Scientist: The target is a cupin domain protein from Roseivivax: MTTDPALVHQDAATAARTLNFTDDGVTPNNPDLPVLFFPDAIADGASSDQIEALYRSNGWHGTWTATVFDYEHYHPDAHEVLTVASGSASLRIGGRSGKVMAVNAGDVLILPGGIGHMRLDQTDDFAICGGYPPDQPHGTIIRAPDERNEDHIAQIAALSRPESDPVFGEDGPLVVLWGRARE

The starting minibinder is: SEAIALANLFNYAFGKYYDSGIKTLEDFKKFIEEQAKNYVKEKGADSSIISKVKSFSEKQKKELFERFKLAKKKNPPLEALGVKFVKELLKE

The two are predicted to dock like this:
């Protein structure tokens, strides 16, 4: 499970929200795996360095801290975790017909490969930390619709499911929820 | 924090830089100051970021320009101009 109770709110693991998005003709999204949203999973005042280190302690890698692109994009070759380190933003998840989600410091989003996402607005102090599963690369940026390739659909479907949650670790909610979605 | 604000400015400015045709450090210096002003006006950012950009040393401005050029060759540019880079830039 989590290794630092001062950093991770343990009760957030049971409060996951799941959202399903199917291919809308512009972004593939993911018909098999839901987006996972954990509001307020990370303690107030956690630094971006602490969040990135948390990902690495759970075997996730390729970590970064910046913002989210303000154009529609997806990753065909990797799942992605995003944790808000400071400030707030409105993100559109799941393409043009998806959901506009308000995100604030401490919130965690887990995006299966293929999920369209873009930033609609943000505060000037907004920072978000990203990372990728141990067996997948830093996600390739595909700008939708212009760079969409139908071969991406098979690539997305072939992505392995992580054996650890990037925030909650081994046997965390990602492992349970994405395992259940298959079965 | 100041590093987060600058990373967000650089991301904003990189969007304008990509198709700008800027090839010299002198043009880049004018560009980045102009973008700091535009960023404050368009995004409502704290105006202190303009003063911070103007205060960059010649070495810092050169390093920033080289990083913008590198980011243009790489994808994703956000990672290249992210918080870790800004922290390194500010230590100079």
């Amino acid at each position: 499970m989590t290794t630092d109770p001062a950093l991770v709110h343990q009760d957030a693991a049971t409060a996951a929200r799941t959202l399903n998005f199917t291919d809308d003709g512009v972004t593939p999204n993911n018909p098999d795996l839901p987006v996972l949203f954990f509001p307020d999973a990370i303690a107030d005042g956690a630094s971006s360095d602490q969040i990135e280190a948390l990902y690495r302690s759970n075997g996730w890698h390729g970590t970064w801290t910046a913002t989210v692109f303000d154009y529609e994009h997806y990753h065909p070759d990797a799942h992605e975790v995003l944790t808000v380190a400071s400030g707030s933003a409105s993100l559109r998840i799941g393409g043009r017909s998806g959901k506009v989600m308000a995100v604030n410091a401490g919130d965690v989003l887990i995006l299966p490969g293929g999920i369209g996402h873009m930033r609609l607005d943000q505060t000037d102090d907004f920072a978000i930390c990203g990372g990728y599963p141990p067996d997948q690369p830093h996600g390739t940026i595909i700008r939708a619709p212009d760079e969409r390739n139908e071969d991406h659909i098979a690539q997305i479907a072939a992505l392995s499911r992580p054996e650890s949650d990037p925030v909650f670790g081994e046997d965390g909610p990602l492992v349970v929820l994405w395992g259940r979605a298959r079965e | 924090s100041e590093a987060i604000a600058l990373a967000n400015l650089f991301n904003y400015a990189f969007g304008k830089y990509y198709d700008s045709g800027i090839k010299t450090l002198e043009d880049f210096k004018k560009f980045i100051e102009e973008q700091a002003k535009n960023y404050v006006k368009e995004k409502g950012a704290d105006s202190s970021i303009i003063s911070k950009v103007k205060s960059f040393s010649e070495k810092q401005k050169k390093e920033l320009f080289e990083r913008f050029k590198l980011a243009k060759k790489k994808n994703p540019p956000l990672e290249a101009l992210g918080v870790k880079f800004v922290k390194e830039l500010l230590k100079e």

Colleague: All structures and binding effects here are predicted, not measured.

Scientist: Does N8Y gain or lose affinity?

Colleague: It is predicted to lose a great deal. In the binder's first helix, Asn8 hydrogen-bonds to target Gln122 and the backbone of Asp124 and Phe126. Tyrosine is probably too bulky to keep those bonds, and no reliable pose emerges.

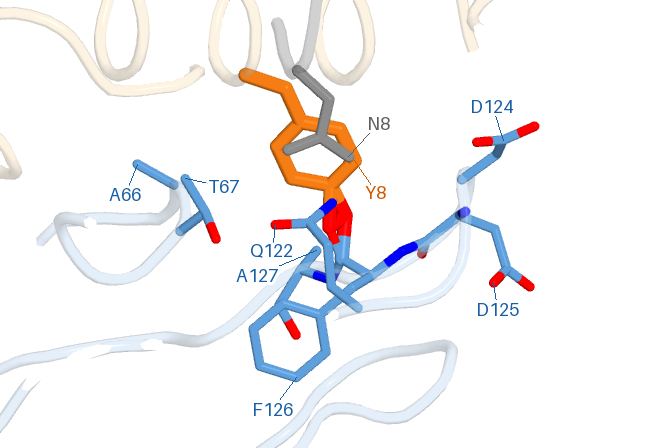
N8Y near target Gln122, Asp124 and Phe126, with the old side chain gray, the new orange and target residues blue. Only one of the repeated predictions is pictured each time, with dashes for its possible hydrogen bonds; a bond that most other predictions lack is treated as absent in the text.

Scientist: Are N8K and L78F together expected to increase affinity?

Colleague: No, a large decrease is expected, with no dependable pose. Lysine cannot both donate and accept hydrogen bonds as Asn8 does, while phenylalanine enlarges binder Leu78, which rests on target Thr67 and Phe69. This step cannot separate their effects.

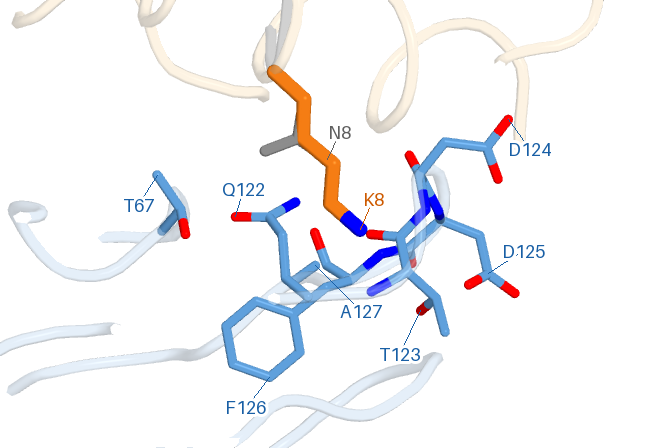
N8K, overlaid on the earlier pose, near target Gln122, Asp124 and Phe126.

Scientist: V83Q: good idea or bad for binding?

Colleague: Bad, with a steep predicted drop and an uncertain pose. In the binder's last helix, Val83 nestles against target Thr65, and their backbones hydrogen-bond. Long, polar glutamine may disrupt that close approach.

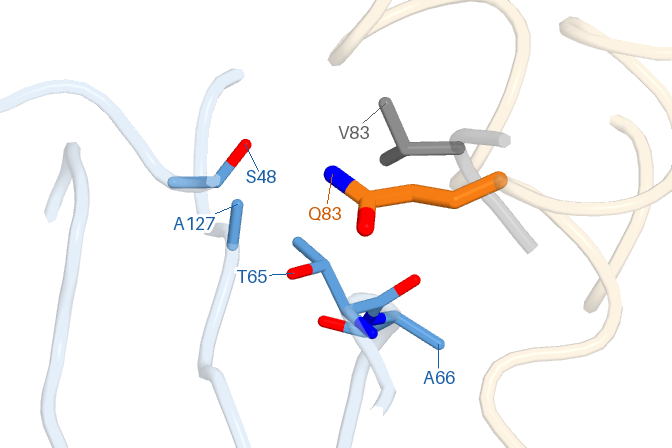
V83Q, overlaid on the earlier pose, near target Thr65 and Ala66.

Scientist: Does L78F alone gain or lose affinity?

Colleague: Neither; predicted affinity is conserved. The ring keeps target Phe69 and trades Thr67 for Trp64 and Ala66, apparently an even exchange. That points to N8K in the earlier pair. The starting design remains the current lead.

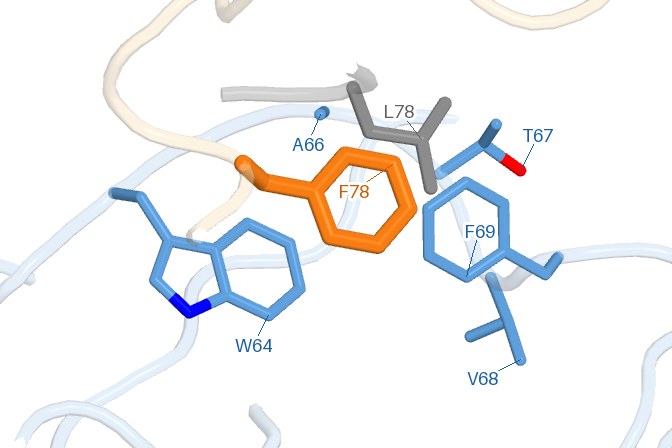
L78F among target Trp64, Ala66, Thr67 and Phe69.

Scientist: Should K84V increase affinity?

Colleague: No, a decrease is expected, and the pose is doubtful. Binder Lys84 forms a salt bridge with target Glu52 and hydrogen-bonds to the Thr63 backbone. Valine's side chain can do neither.

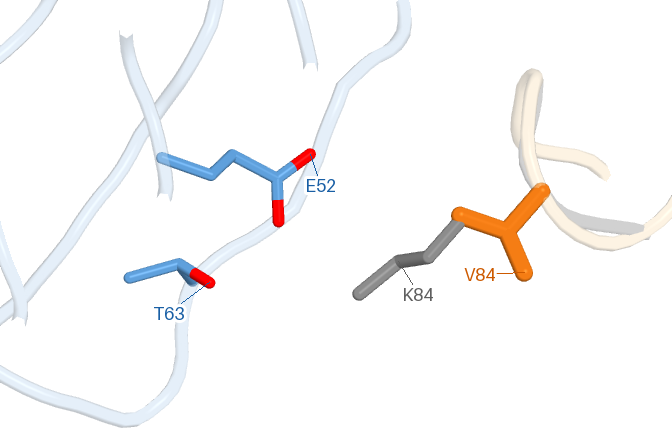
K84V, overlaid on the earlier pose, near target Glu52 and Thr63.

Scientist: Is E79A a good idea?

Colleague: No, modelled binding drops, without a trustworthy pose. Binder Glu79 lies against target Trp64 and His138 and hydrogen-bonds to the histidine. Alanine lacks both the reach and the carboxylate.

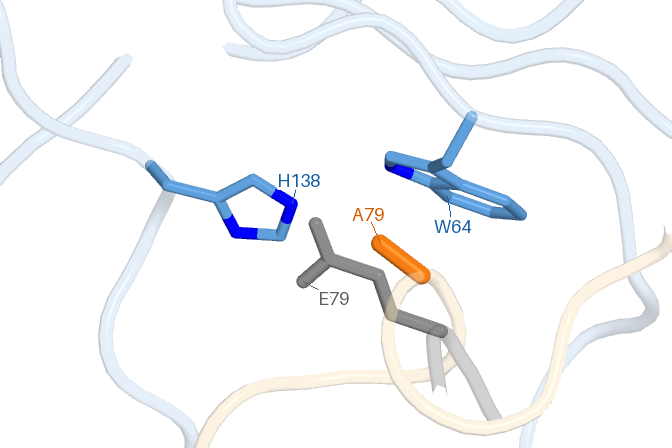
E79A near target Trp64 and His138.

Scientist: Which way does A5L move affinity?

Colleague: Upward, by prediction. Ala5, in the binder's first helix, only grazes target Asp124, whereas leucine lies against Asp124 and Asp125. Even acidic residues offer carbon atoms to pack against, which may explain the gain. This becomes the current lead.

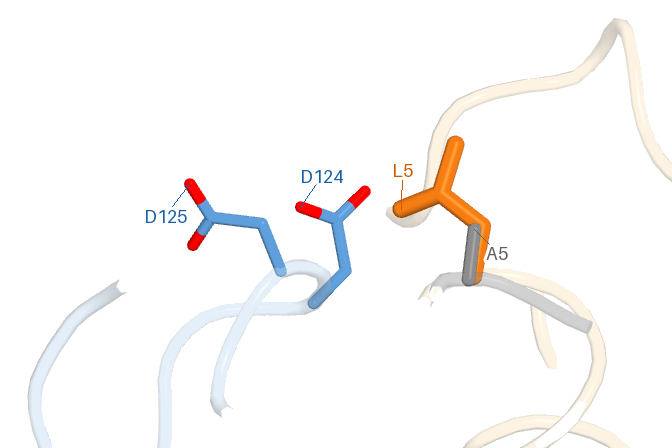
A5L beside target Asp124 and Asp125.

Scientist: Is an increase expected from A45T?

Colleague: No, a decrease is. Binder loop residue Ala45 skims target Asp124, and threonine adds a hydrogen bond to it. But neighboring Asp46 loses its backbone bond to Asp124, while binder Asn75 and Leu78 leave target Ile141 and Thr67, respectively. Those losses seem to outweigh the new bond.

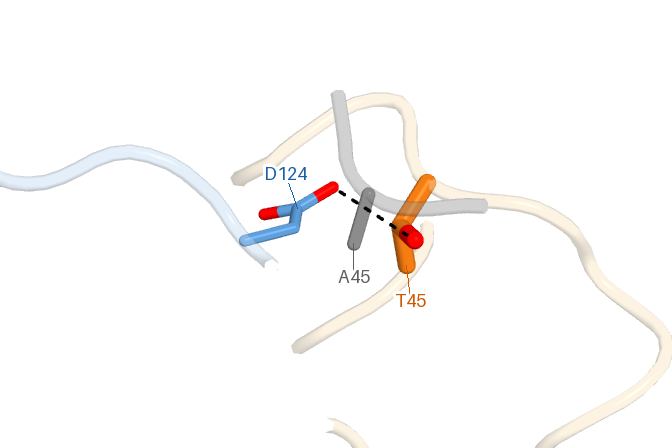
A45T beside target Asp124.

Scientist: Good idea or bad: E79S?

Colleague: Bad; computed binding falls sharply, and the pose is unreliable. Serine can hydrogen-bond, but is probably too short to replace glutamate against target Trp64 and His138. As with alanine, reach seems to matter.

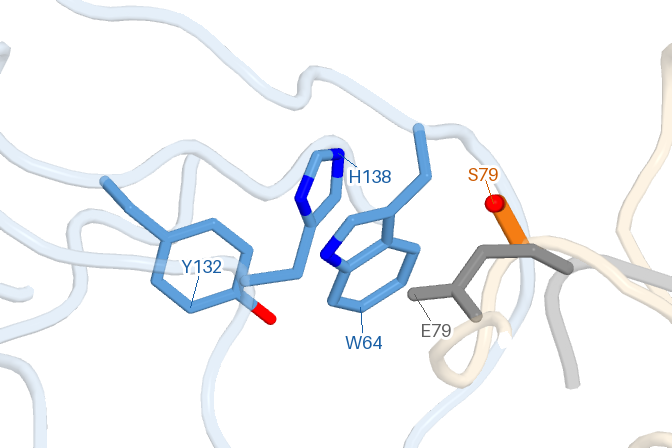
E79S near target Trp64, Tyr132 and His138.

Scientist: Does V83A gain or lose?

Colleague: It loses heavily in the prediction, with no convincing pose. Alanine retains the backbone groups that bond to target Thr65, but offers less packing surface. Taken with glutamine, this suggests valine's compact, branched shape matters.

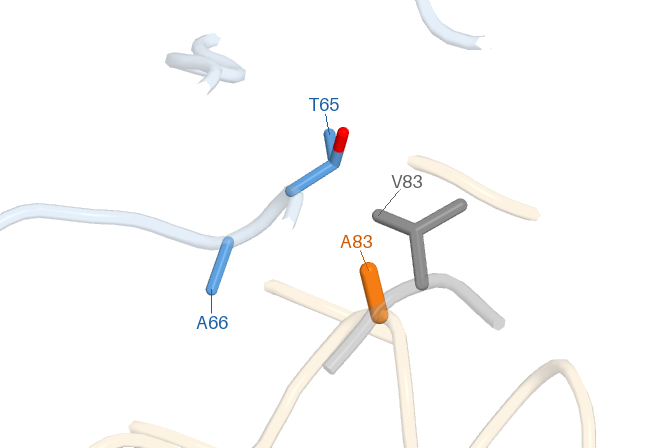
V83A, overlaid on the earlier pose, near target Thr65 and Ala66.

Scientist: Is L78P expected to raise affinity?

Colleague: Yes, an increase is expected. In the current lead, Leu78 touches target Thr67, Val68 and Phe69; proline instead meets Trp64 and His138. Binder Tyr18 also gains target Arg143, while binder Asn75 leaves Ile141. Proline suits aromatic faces and, near the start of this helix, may steady the backbone. The swap is kept.

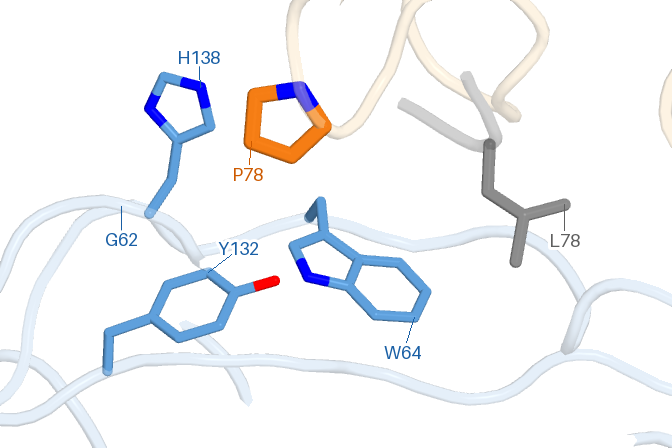
L78P near target Trp64 and His138, with the old binder overlaid on the new pose.

Scientist: How about I4G for binding?

Colleague: A bad idea, with a large predicted drop and no credible pose. Binder Ile4 sits against target Asp125 and Ala127. Glycine removes that side chain and may loosen the first helix.

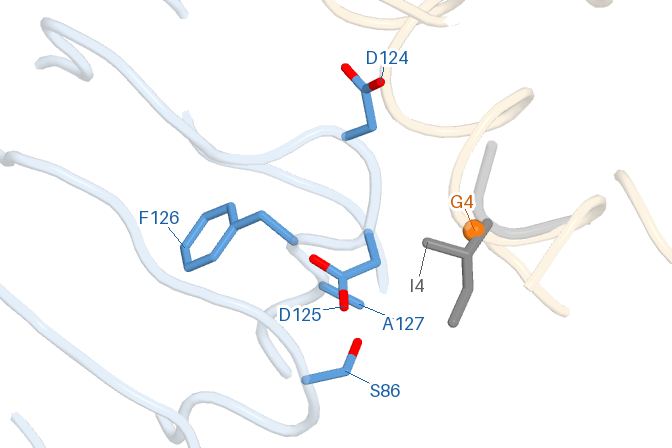
I4G near target Asp125 and Ala127.

Scientist: Does N11M gain or lose against the current lead?

Colleague: Neither; computed affinity holds about steady. In the binder's first helix, Asn11 touches target Thr67, and methionine extends to Ala66 and Phe69 too. The pose shifts, bringing binder Phe14 onto Phe69. However, binder Asn8 loses its bond to target Gln122, and binder Lys43 approaches the similarly charged target Arg119. These changes may cancel, and the current lead stands.

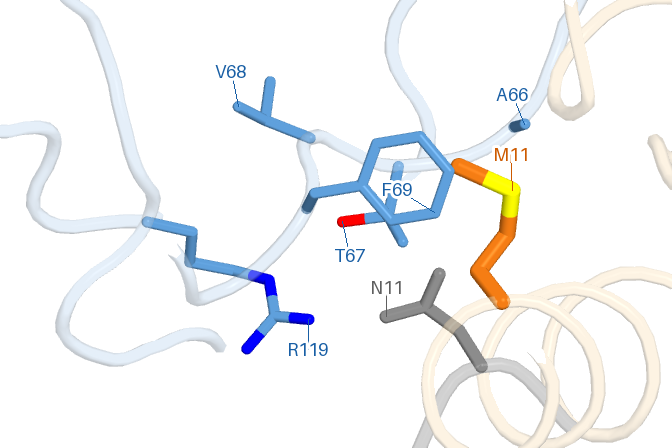
N11M near target Ala66, Thr67, Phe69 and Arg119.

Scientist: Should N11M with Y18R increase affinity?

Colleague: No, a decrease is expected. Methionine touches target Thr67 and Phe69 in a shifted pose. Binder Tyr18 leaned on target Arg143; arginine instead sets a positive charge beside it, though it forms a salt bridge with target Glu147. Since N11M alone is neutral, Y18R is the likely cause, perhaps through repulsion and lost aromatic packing.

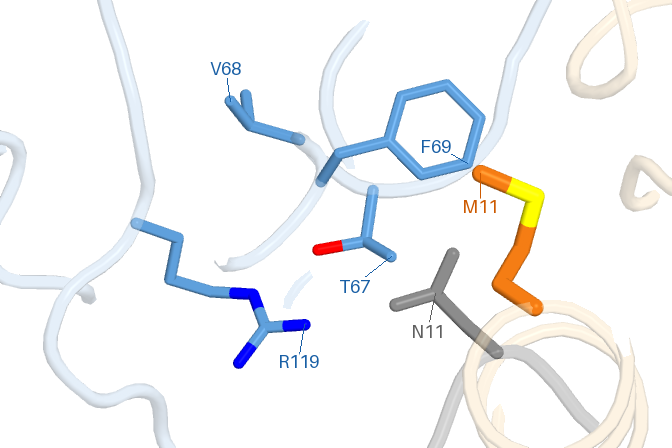
N11M, in the variant with Y18R, near target Thr67 and Phe69.

Scientist: N11M with P76T: good idea or bad?

Colleague: Good, predicted affinity rises. Methionine reaches target Ala66, Thr67 and Phe69, and the pose shifts as Asn8 again releases Gln122. In a binder loop, Pro76 touched target Ile141; threonine meets His138, and neighboring Asn75 gains a hydrogen bond to the Ile141 backbone. Removing proline may free the loop to make that bond. P76T appears to tip the balance, though it is never tried without N11M. Both swaps are kept.

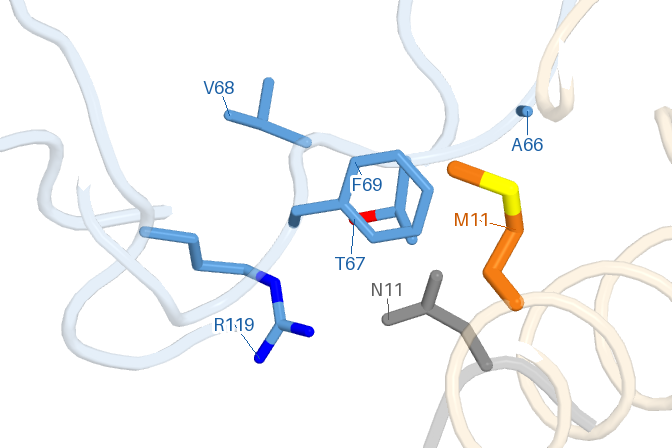
N11M, in the variant with P76T, near target Ala66, Thr67 and Phe69.

Scientist: Which design is best overall?

Colleague: That last one, carrying A5L, N11M, P76T and L78P. It has a confidently modelled interface and is predicted to bind far better than the start: SEAILLANLFMYAFGKYYDSGIKTLEDFKKFIEEQAKNYVKEKGADSSIISKVKSFSEKQKKELFERFKLAKKKNTPPEALGVKFVKELLKE

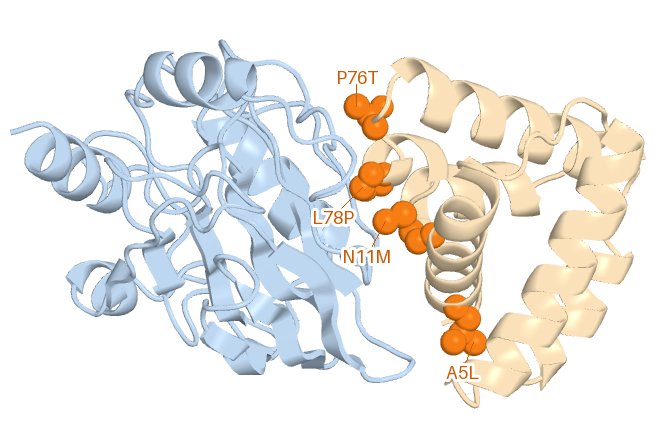
The final complex, with the target pale blue, the binder pale orange and changed side chains as orange spheres.

Scientist: What does this target want from a binder?

Colleague: In the binder's first helix, the predictions favor hydrophobic Ile4 and Leu5 against the target's stretch from Asp124 to Ala127, with small, polar Asn8 bonding to its backbone. They prefer aromatic Tyr18 beside target Arg143, at least alongside Met11.

Farther along the binder, they favor Thr76 near target His138 when paired with Met11, and Pro78 against Trp64. Position 79 suits a long hydrogen-bond acceptor reaching His138, position 83 a compact, branched side chain against Thr65, and position 84 a positive charge for Glu52.

They disfavor shrinking binder positions 4, 79 or 83, enlarging 8 or 83, removing the charge at 84, placing arginine at 18, and adding a hydrogen bond at 45 that costs existing contacts.